# Side-chain choices in a minibinder against a Bacillota DUF4367 domain-containing protein

Target sequence: MIVKDQEKLNDYTCFKVILPQYLPEGYEFDRAEFYKGENGVVKDSKYIDLYFVNKETGKQIFMQQRFADEETAYSMSTGDKIEKVKINGVDAVISDGGNIDWENNGVLYSMHMHGKDISRSEIIKAAESVK

Starting binder, 74 residues: DDEDDIIFLLFIFFHKLIRIGRLSEETLQELLKFVERIVKTGNPELRNLVKELIEIVEEILRRRRRRRRRRRRR

Backbone model:
């Protein structure tokens, strides 16, 4: 299920969806994606997939937000180097492949930026803007 | 550029695969790193093979979703 209206995202999740207030230049919210359950209904979803698109370049930022529990407690990374950083006072894991993972207020965040076109400082700034 | 596009799609693809619960996070992470290395070699035949594999799996997943929506389950 695709949702293009930012104001309707919380209708479908079991947690509060918080969008980044800062995105690198040219990127804007494009859509959210939800997977339908067996009943074909999206209600109290533990997952939301968010796409932000630069319409001039076609490059994308992918962000997944998950209600934190045993089923959702995973992470994936690209690149060769992983380091720990602080995002709004909590530990986050950032890679040189353009992904960053953190947890805040019972929600797991995983964000991946297209290649290395976006700097490490911009990745951190976008993540910090999710308050 | 083409490398970055493929790696981005792989990341999303593996995030979707972990939700279906058929492979462990550890296995999927190892597969992601392995395929990422193949793509980074710059060998165009290997890159094309990876792209074709992704498309085949996505088509299989789309066909399975359509069948589930059209069939009643117990």
């Amino acid at each position: 299920m695709i949702v293009k209206d930012q104001e309707k995202l919380n209708d479908y999740t079991c947690f509060k969806v918080i969008l980044p207030q800062y995105l690198p230049e040219g990127y804007e919210f494009d859509r959210a994606e939800f997977y339908k359950g067996e009943n074909g209904v999206v209600k109290d979803s533990k997952y939301i997939d968010l796409y932000f698109v630069n319409k001039e370049t076609g490059k994308q930022i992918f962000m997944q937000q998950r209600f934190a529990d045993e089923e959702t407690a995973y992470s994936m990374s690209t690149g060769d180097k992983i380091e720990k950083v602080k995002i709004n006072g909590v530990d986050a894991v950032i890679s040189d492949g353009g992904n960053i993972d953190w947890e805040n207020n019972g929600v797991l965040y995983s964000m991946h930026m297209h290649g290395k076109d976006i700097s490490r400082s911009e990745i951190i700034k976008a993540a910090e803007s999710v308050k | 550029d083409d490398e970055d596009d493929i790696i981005f799609l792989l990341f999303i693809f593996f995030h979707k695969l972990i939700r279906i619960g058929r492979l462990s996070e550890e296995t999927l992470q190892e597969l992601l790193k392995f395929v990422e290395r193949i793509v980074k070699t710059g060998n165009p035949e290997l890159r094309n093979l990876v792209k074709e594999l992704i498309e085949i799996v996505e088509e299989i997943l789309r066909r399975r979703r359509r069948r589930r929506r059209r069939r009643r389950r117990r």

The site on this DUF4367 protein combined strands and loops. Target F62, M76 and H112 offered packing surfaces, with aromatic Y35, Y47 and Y74 and acidic E33 and D49 also within reach. The starting binder engaged it mainly through helices 1 and 2 and the loop between them.

All structures and binding effects here, however plausible, were computed rather than measured. Each candidate was built on the baseline, meaning the best design so far.

## 1. F8L+I12L+Q29N

Binder F8 lay against target Q60–F62 and H112–H114, I12 touched F62, and Q29 contacted M76 and S77. My read of the prediction: probably a loss in affinity. No reliable pose emerged. Leucine may have underfilled the space at position 8, though the substitutions weren't separated.

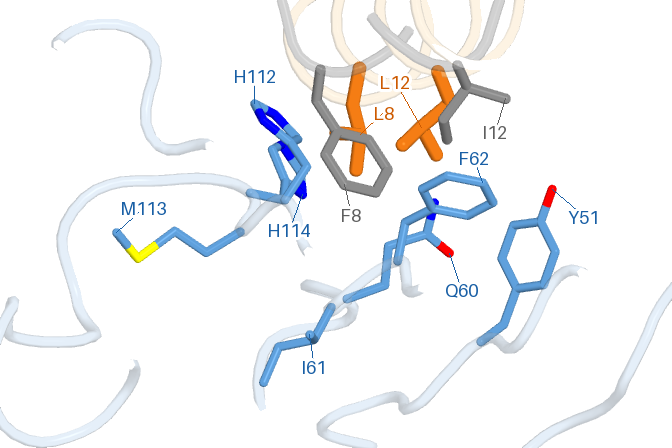
F8L+I12L (old side chains gray, new orange) with target Y51, Q60–F62 and H112–H114 (blue). In every panel, a dashed line is a polar contact in that particular model; the text counts only contacts that most of the models share.

## 2. F8T+H15K+R69S

Besides F8, this replaced binder H15, which packed against target F62 and M76 and hydrogen-bonded to Q64 and S110. Binder R69 had no regular partner. The predicted effect was unfavorable for binding. The pose was uncertain, but losing both rings plausibly weakened helix 1's packing.

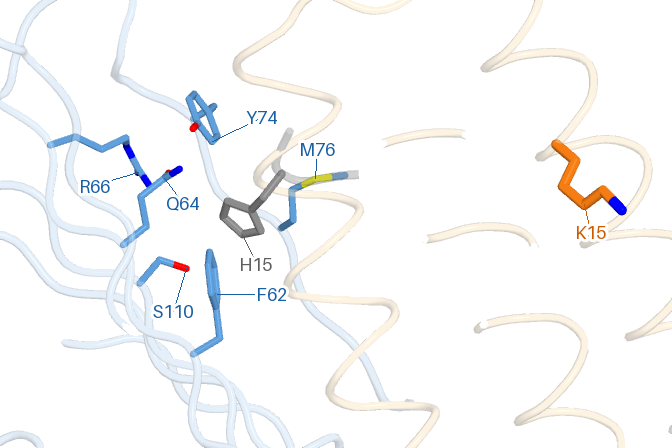
H15K overlaid on the earlier pose, with target F62, Q64, M76 and S110.

## 3. I12V+L32I+E36Q

Binder I12 touched target F62, L32 touched M76, and E36 contacted T78 and G79. This set was likely a wash in the predictions. No dependable pose was available, though such conservative swaps may simply have changed little.

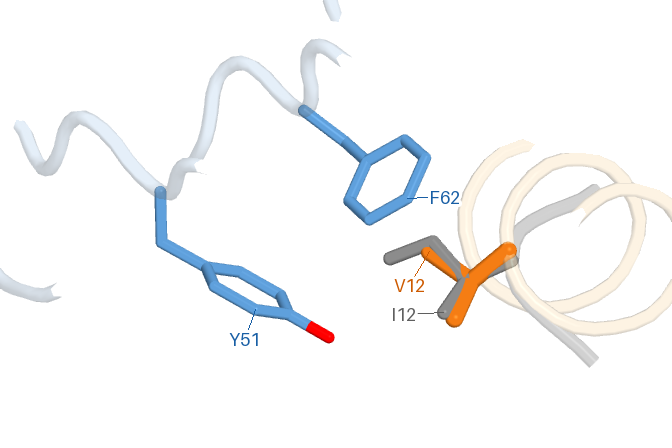
I12V with target Y51 and F62.

## 4. R22A

Binder R22, in the loop after helix 1, made no lasting target contact. With alanine, predicted association was favored over the baseline, and R22A was kept. A22 found no partner either, and binder H15 lost its bond to target S110, so the contacts didn't explain the gain.

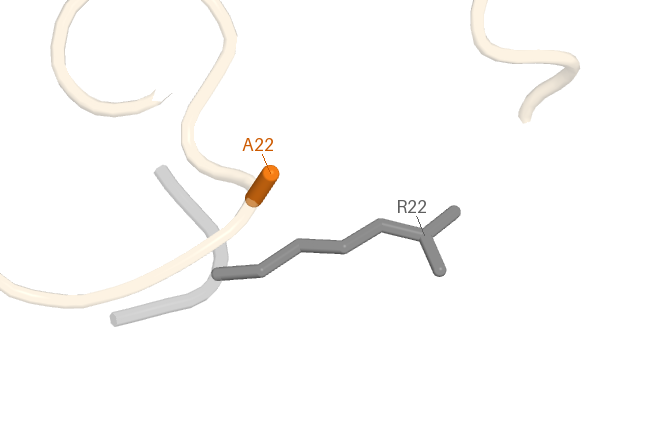
R22A, with no target residue near enough to draw.

## 5. E55P

Binder E55 sat in helix 3 without a consistent target partner. I read this prediction as a probable drop in affinity. The pose was unresolved. Proline lacks the backbone NH that helices rely on, so it may have disrupted the fold.

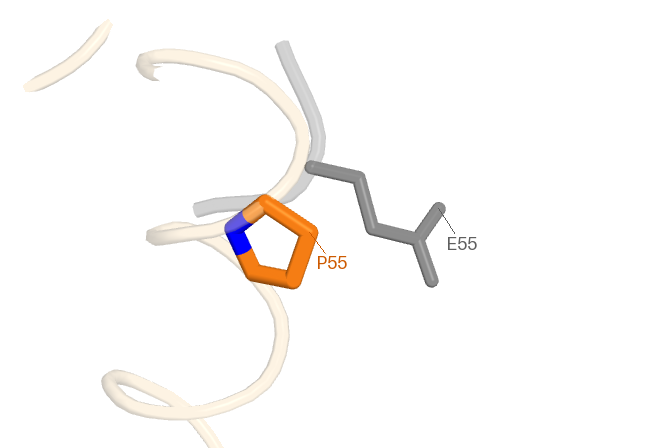
E55P overlaid on the earlier pose, with no target residue in drawing range.

## 6. I7Y+I12V+R19Q

Binder I7 touched target T78 and I12 touched F62, while R19 lay against Y35 and Y47 and formed a salt bridge with D49. The computed effect on binding was favorable, and all three carried forward.

Each kept its partners, with binder Q19 now hydrogen-bonding to target D49. A positive charge there seemed dispensable, but no single substitution could be credited.

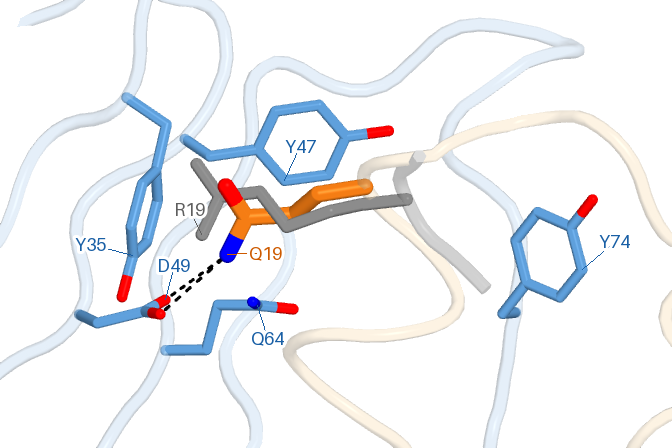
R19Q with target Y35, Y47 and D49.

## 7. I18F+I20P+E45R

Binder loop residue I18 touched target Y47, R66 and Y74, whereas I20 and E45 had no stable contacts. The trio was a likely improvement in modelled binding and became the baseline.

Binder F18 packed against target Y74 and bonded to Y47 through its own backbone, P20 grazed Y35, K36 and Y47, and R45 stayed unpaired. The pose shifted: binder L23, E25 and L28 left target Y74, while binder Y7 gained hydrogen bonds to target D80 and N99. A stiffer, more aromatic loop may have seated helix 1 better.

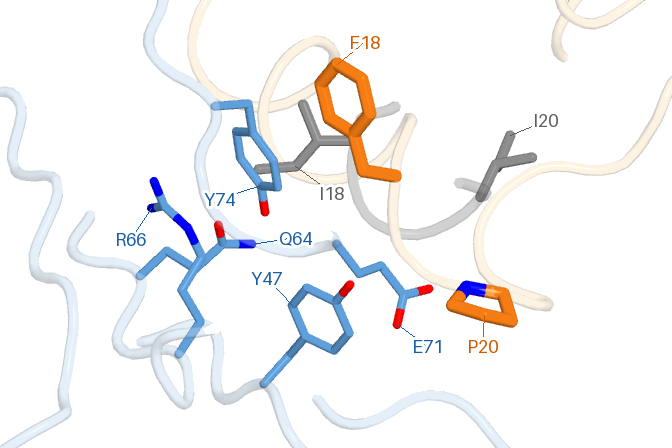
I18F+I20P with target Y47, R66 and Y74.

## 8. D1M+F11V+E59K

Binder F11 packed against target F62, M76, N99 and S110–H112. Binder D1 only brushed target K59, and binder E59 had no steady partner. Modelled association was favored over the baseline, so these were retained.

Binder V11 touched only target M76 and H112, and the other new residues made no lasting contact. A smaller side chain may have let the helix settle, since binder D4, Y7 and F8 picked up target G115, G97 and M113, respectively. The accompanying charge changes could also have contributed.

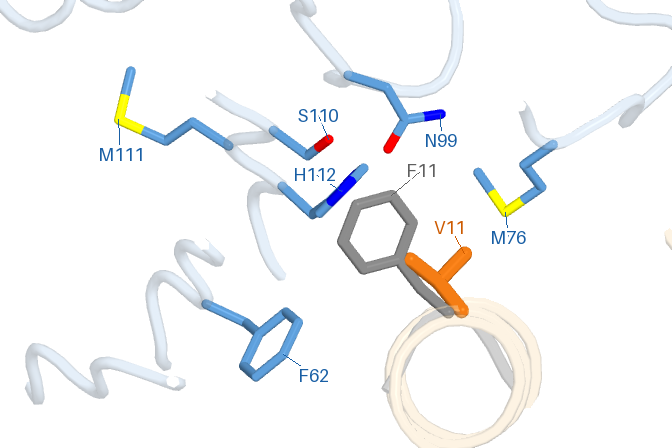
F11V with target F62, M76, N99 and S110–H112.

## 9. Q29E+L49F+R63E

Binder L49, in helix 3, touched target M76, while binder Q29 and R63 were unengaged. My read: probably no real difference in predicted affinity. Binder F49 added target T78, but binder N48 lost T78 and G79, perhaps an even trade.

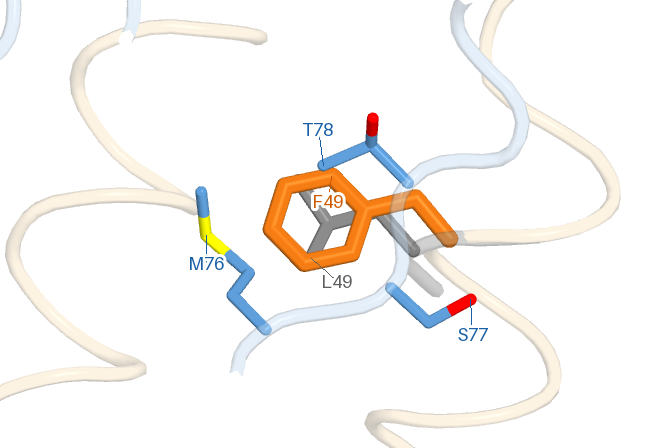
L49F with target M76, S77 and T78.

## 10. F14Q+L49F+R73N

Binder F14, in helix 1, lay across target Y74–M76, L49 touched M76, and R73 had no regular partner. The effect on computed binding was unfavorable.

Binder Q14 kept target M76 and bonded to the S77 backbone but gave up Y74 and S75. Binder F49 touched target T78 instead of M76. The new hydrogen bond may not have repaid the lost aromatic packing.

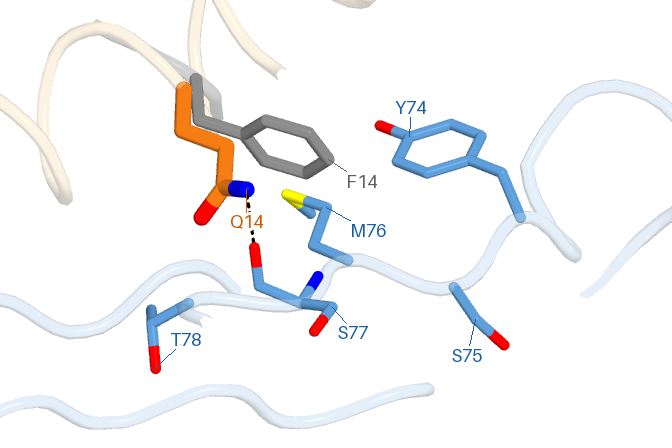
F14Q with target Y74–T78.

## 11. F14Q+S24D+L49F

The same substitutions beside target M76 came with one at binder S24, an unengaged loop residue. This was a likely setback for predicted binding. Binder Q14 and F49 repeated their contacts, and V11 again lost target M76, suggesting the shared pair was responsible.

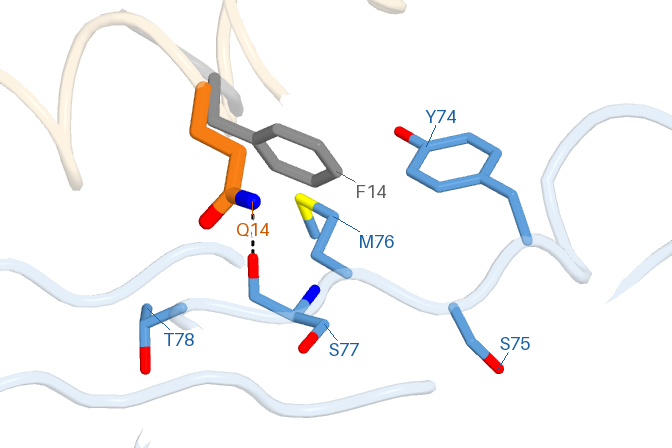
F14Q beside target Y74–T78.

## 12. E3N+F14Q+L49F

Here the pair accompanied a change at binder E3, which lacked a steady contact. Predicted association was disfavored relative to the baseline. Packing around target Y74–M76 thinned as before, so the third substitution seemed to matter little.

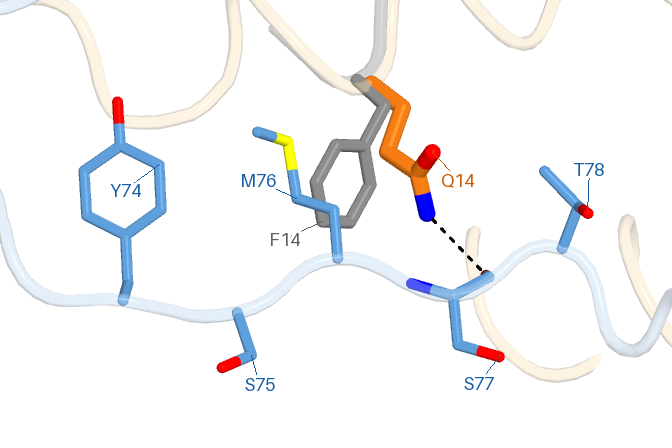
F14Q and target residues Y74–T78.

## 13. A22P

Binder A22 by now rested against target Y35. My read was a probable large loss in computed affinity. Binder P22 still touched Y35, so that contact offered no explanation. Proline may have strained the loop's backbone.

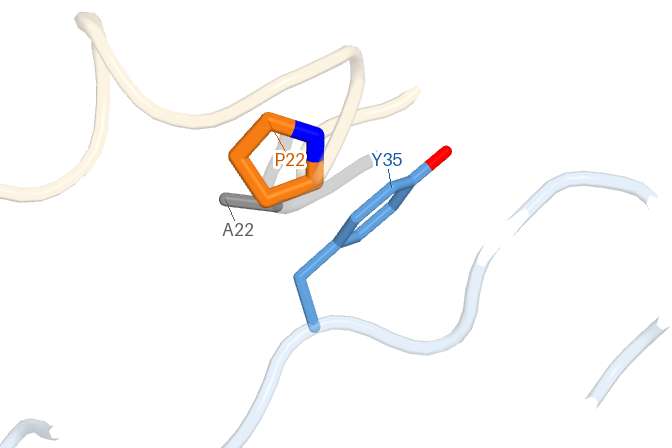
A22P with target Y35.

## 14. D4Y+D5V+F8A

Binder D4 touched target G115, D5 formed a salt bridge with target K59 and a hydrogen bond with H114, and F8 packed against Q60, F62, M113 and H114. The predicted effect on binding was strongly unfavorable. No trustworthy pose remained. Removing aromatic and polar contacts together probably unmoored this end of helix 1.

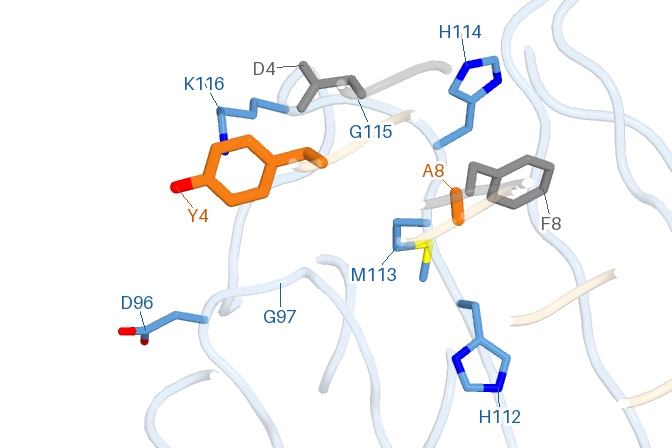
D4Y+F8A overlaid on the earlier pose, with target D96, G97 and H112–K116.

## 15. L49F

Binder L49, against target M76, was changed alone. For modelled binding, L49F was likely a wash. Phenylalanine again added target T78 while binder N48 lost its contacts. That pointed to F14Q, alone or combined with L49F, as the liability in candidates 10–12.

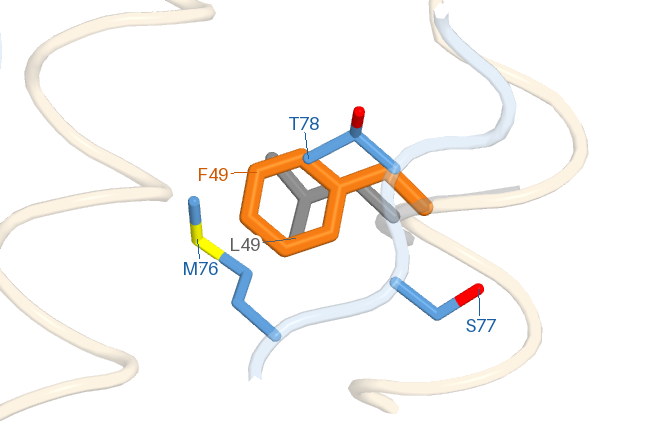
L49F beside target M76–T78.

## 16. Y7R+H15D+F18H

Binder Y7 contacted target T78, D80, G97 and N99; H15 contacted F62, Q64, M76 and H112; and F18 contacted Y47 and Y74. Computed association was less favorable than the baseline's.

Binder R7 formed a salt bridge with target D80 but lost T78 and N99. Binder D15 gained a bond to target S110 but lost M76, while H18 kept its predecessor's partners. The polar gains may not have covered the lost packing and the cost of stripping water from charges.

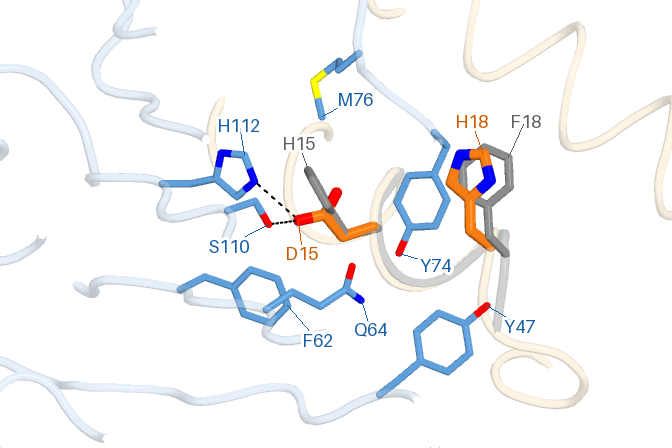
H15D+F18H with target Y47, F62, Q64, Y74, M76, S110 and H112.

## 17. Y7S+V12I+E52Q

Binder Y7 spanned target T78, D80, G97 and N99, V12 touched F62, and E52 bonded to the S77 backbone. My read: probably no real change in predicted affinity, so the baseline stayed.

Binder S7 disengaged and I12 kept target F62. Binder Q52 bonded to the target backbone at S75 and S77 and packed against M76 and S77, possibly offsetting the missing tyrosine.

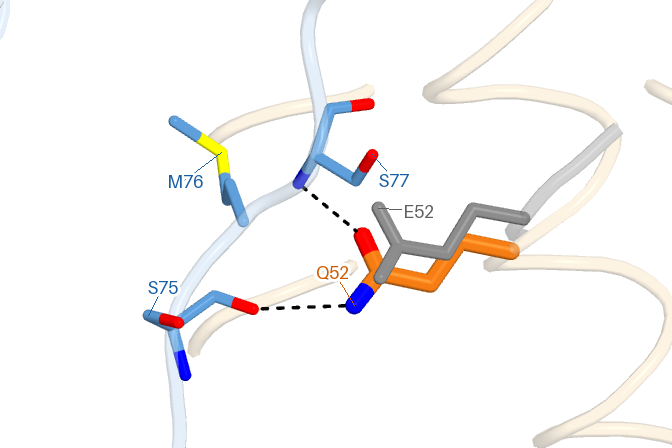
E52Q with target S75, M76 and S77.

## What the predictions favored

Candidate 8 was best overall, with far better predicted binding than the start and a confidently modelled interface. It carried D1M+I7Y+F11V+I12V+I18F+R19Q+I20P+R22A+E45R+E59K.

Final sequence: MDEDDIYFLLVVFFHKLFQPGALSEETLQELLKFVERIVKTGNPRLRNLVKELIEIVEKILRRRRRRRRRRRRR

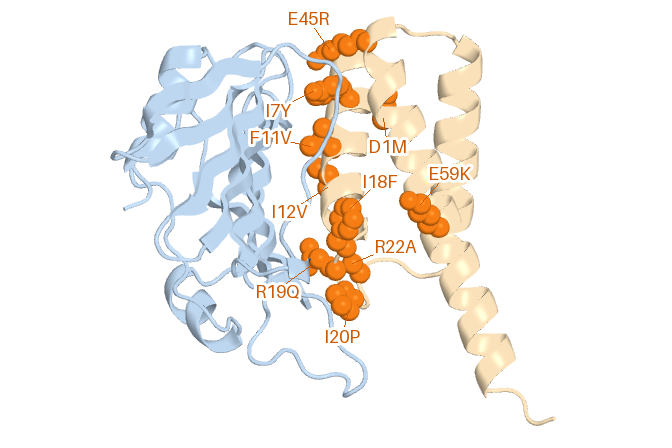
The final complex, with the target pale blue, the binder pale orange and substituted side chains as orange spheres.

The predictions favored rings along binder helix 1: F8 against target F62 and H114, F14 over Y74–M76, and H15 combining packing with hydrogen bonds at Q64 and H112. Valines sufficed at binder positions 11 and 12. Binder Y7 linked target D80 and N99, but appeared replaceable alongside other changes. Most of this was inferred from grouped substitutions.

Around that core, the favored design paired binder D5 with target K59, and binder K16 with target E33 and D49. Its loop placed aromatic F18 against target Y74, polar Q19 at D49 and small A22 at Y35. Either leucine or phenylalanine served at binder position 49.

The predictions argued against exchanging the helix 1 rings at 8, 14 and 15 for smaller or more polar side chains, even when new hydrogen bonds appeared. They also disfavored proline at binder positions 22 and 55, although it was accommodated at 20.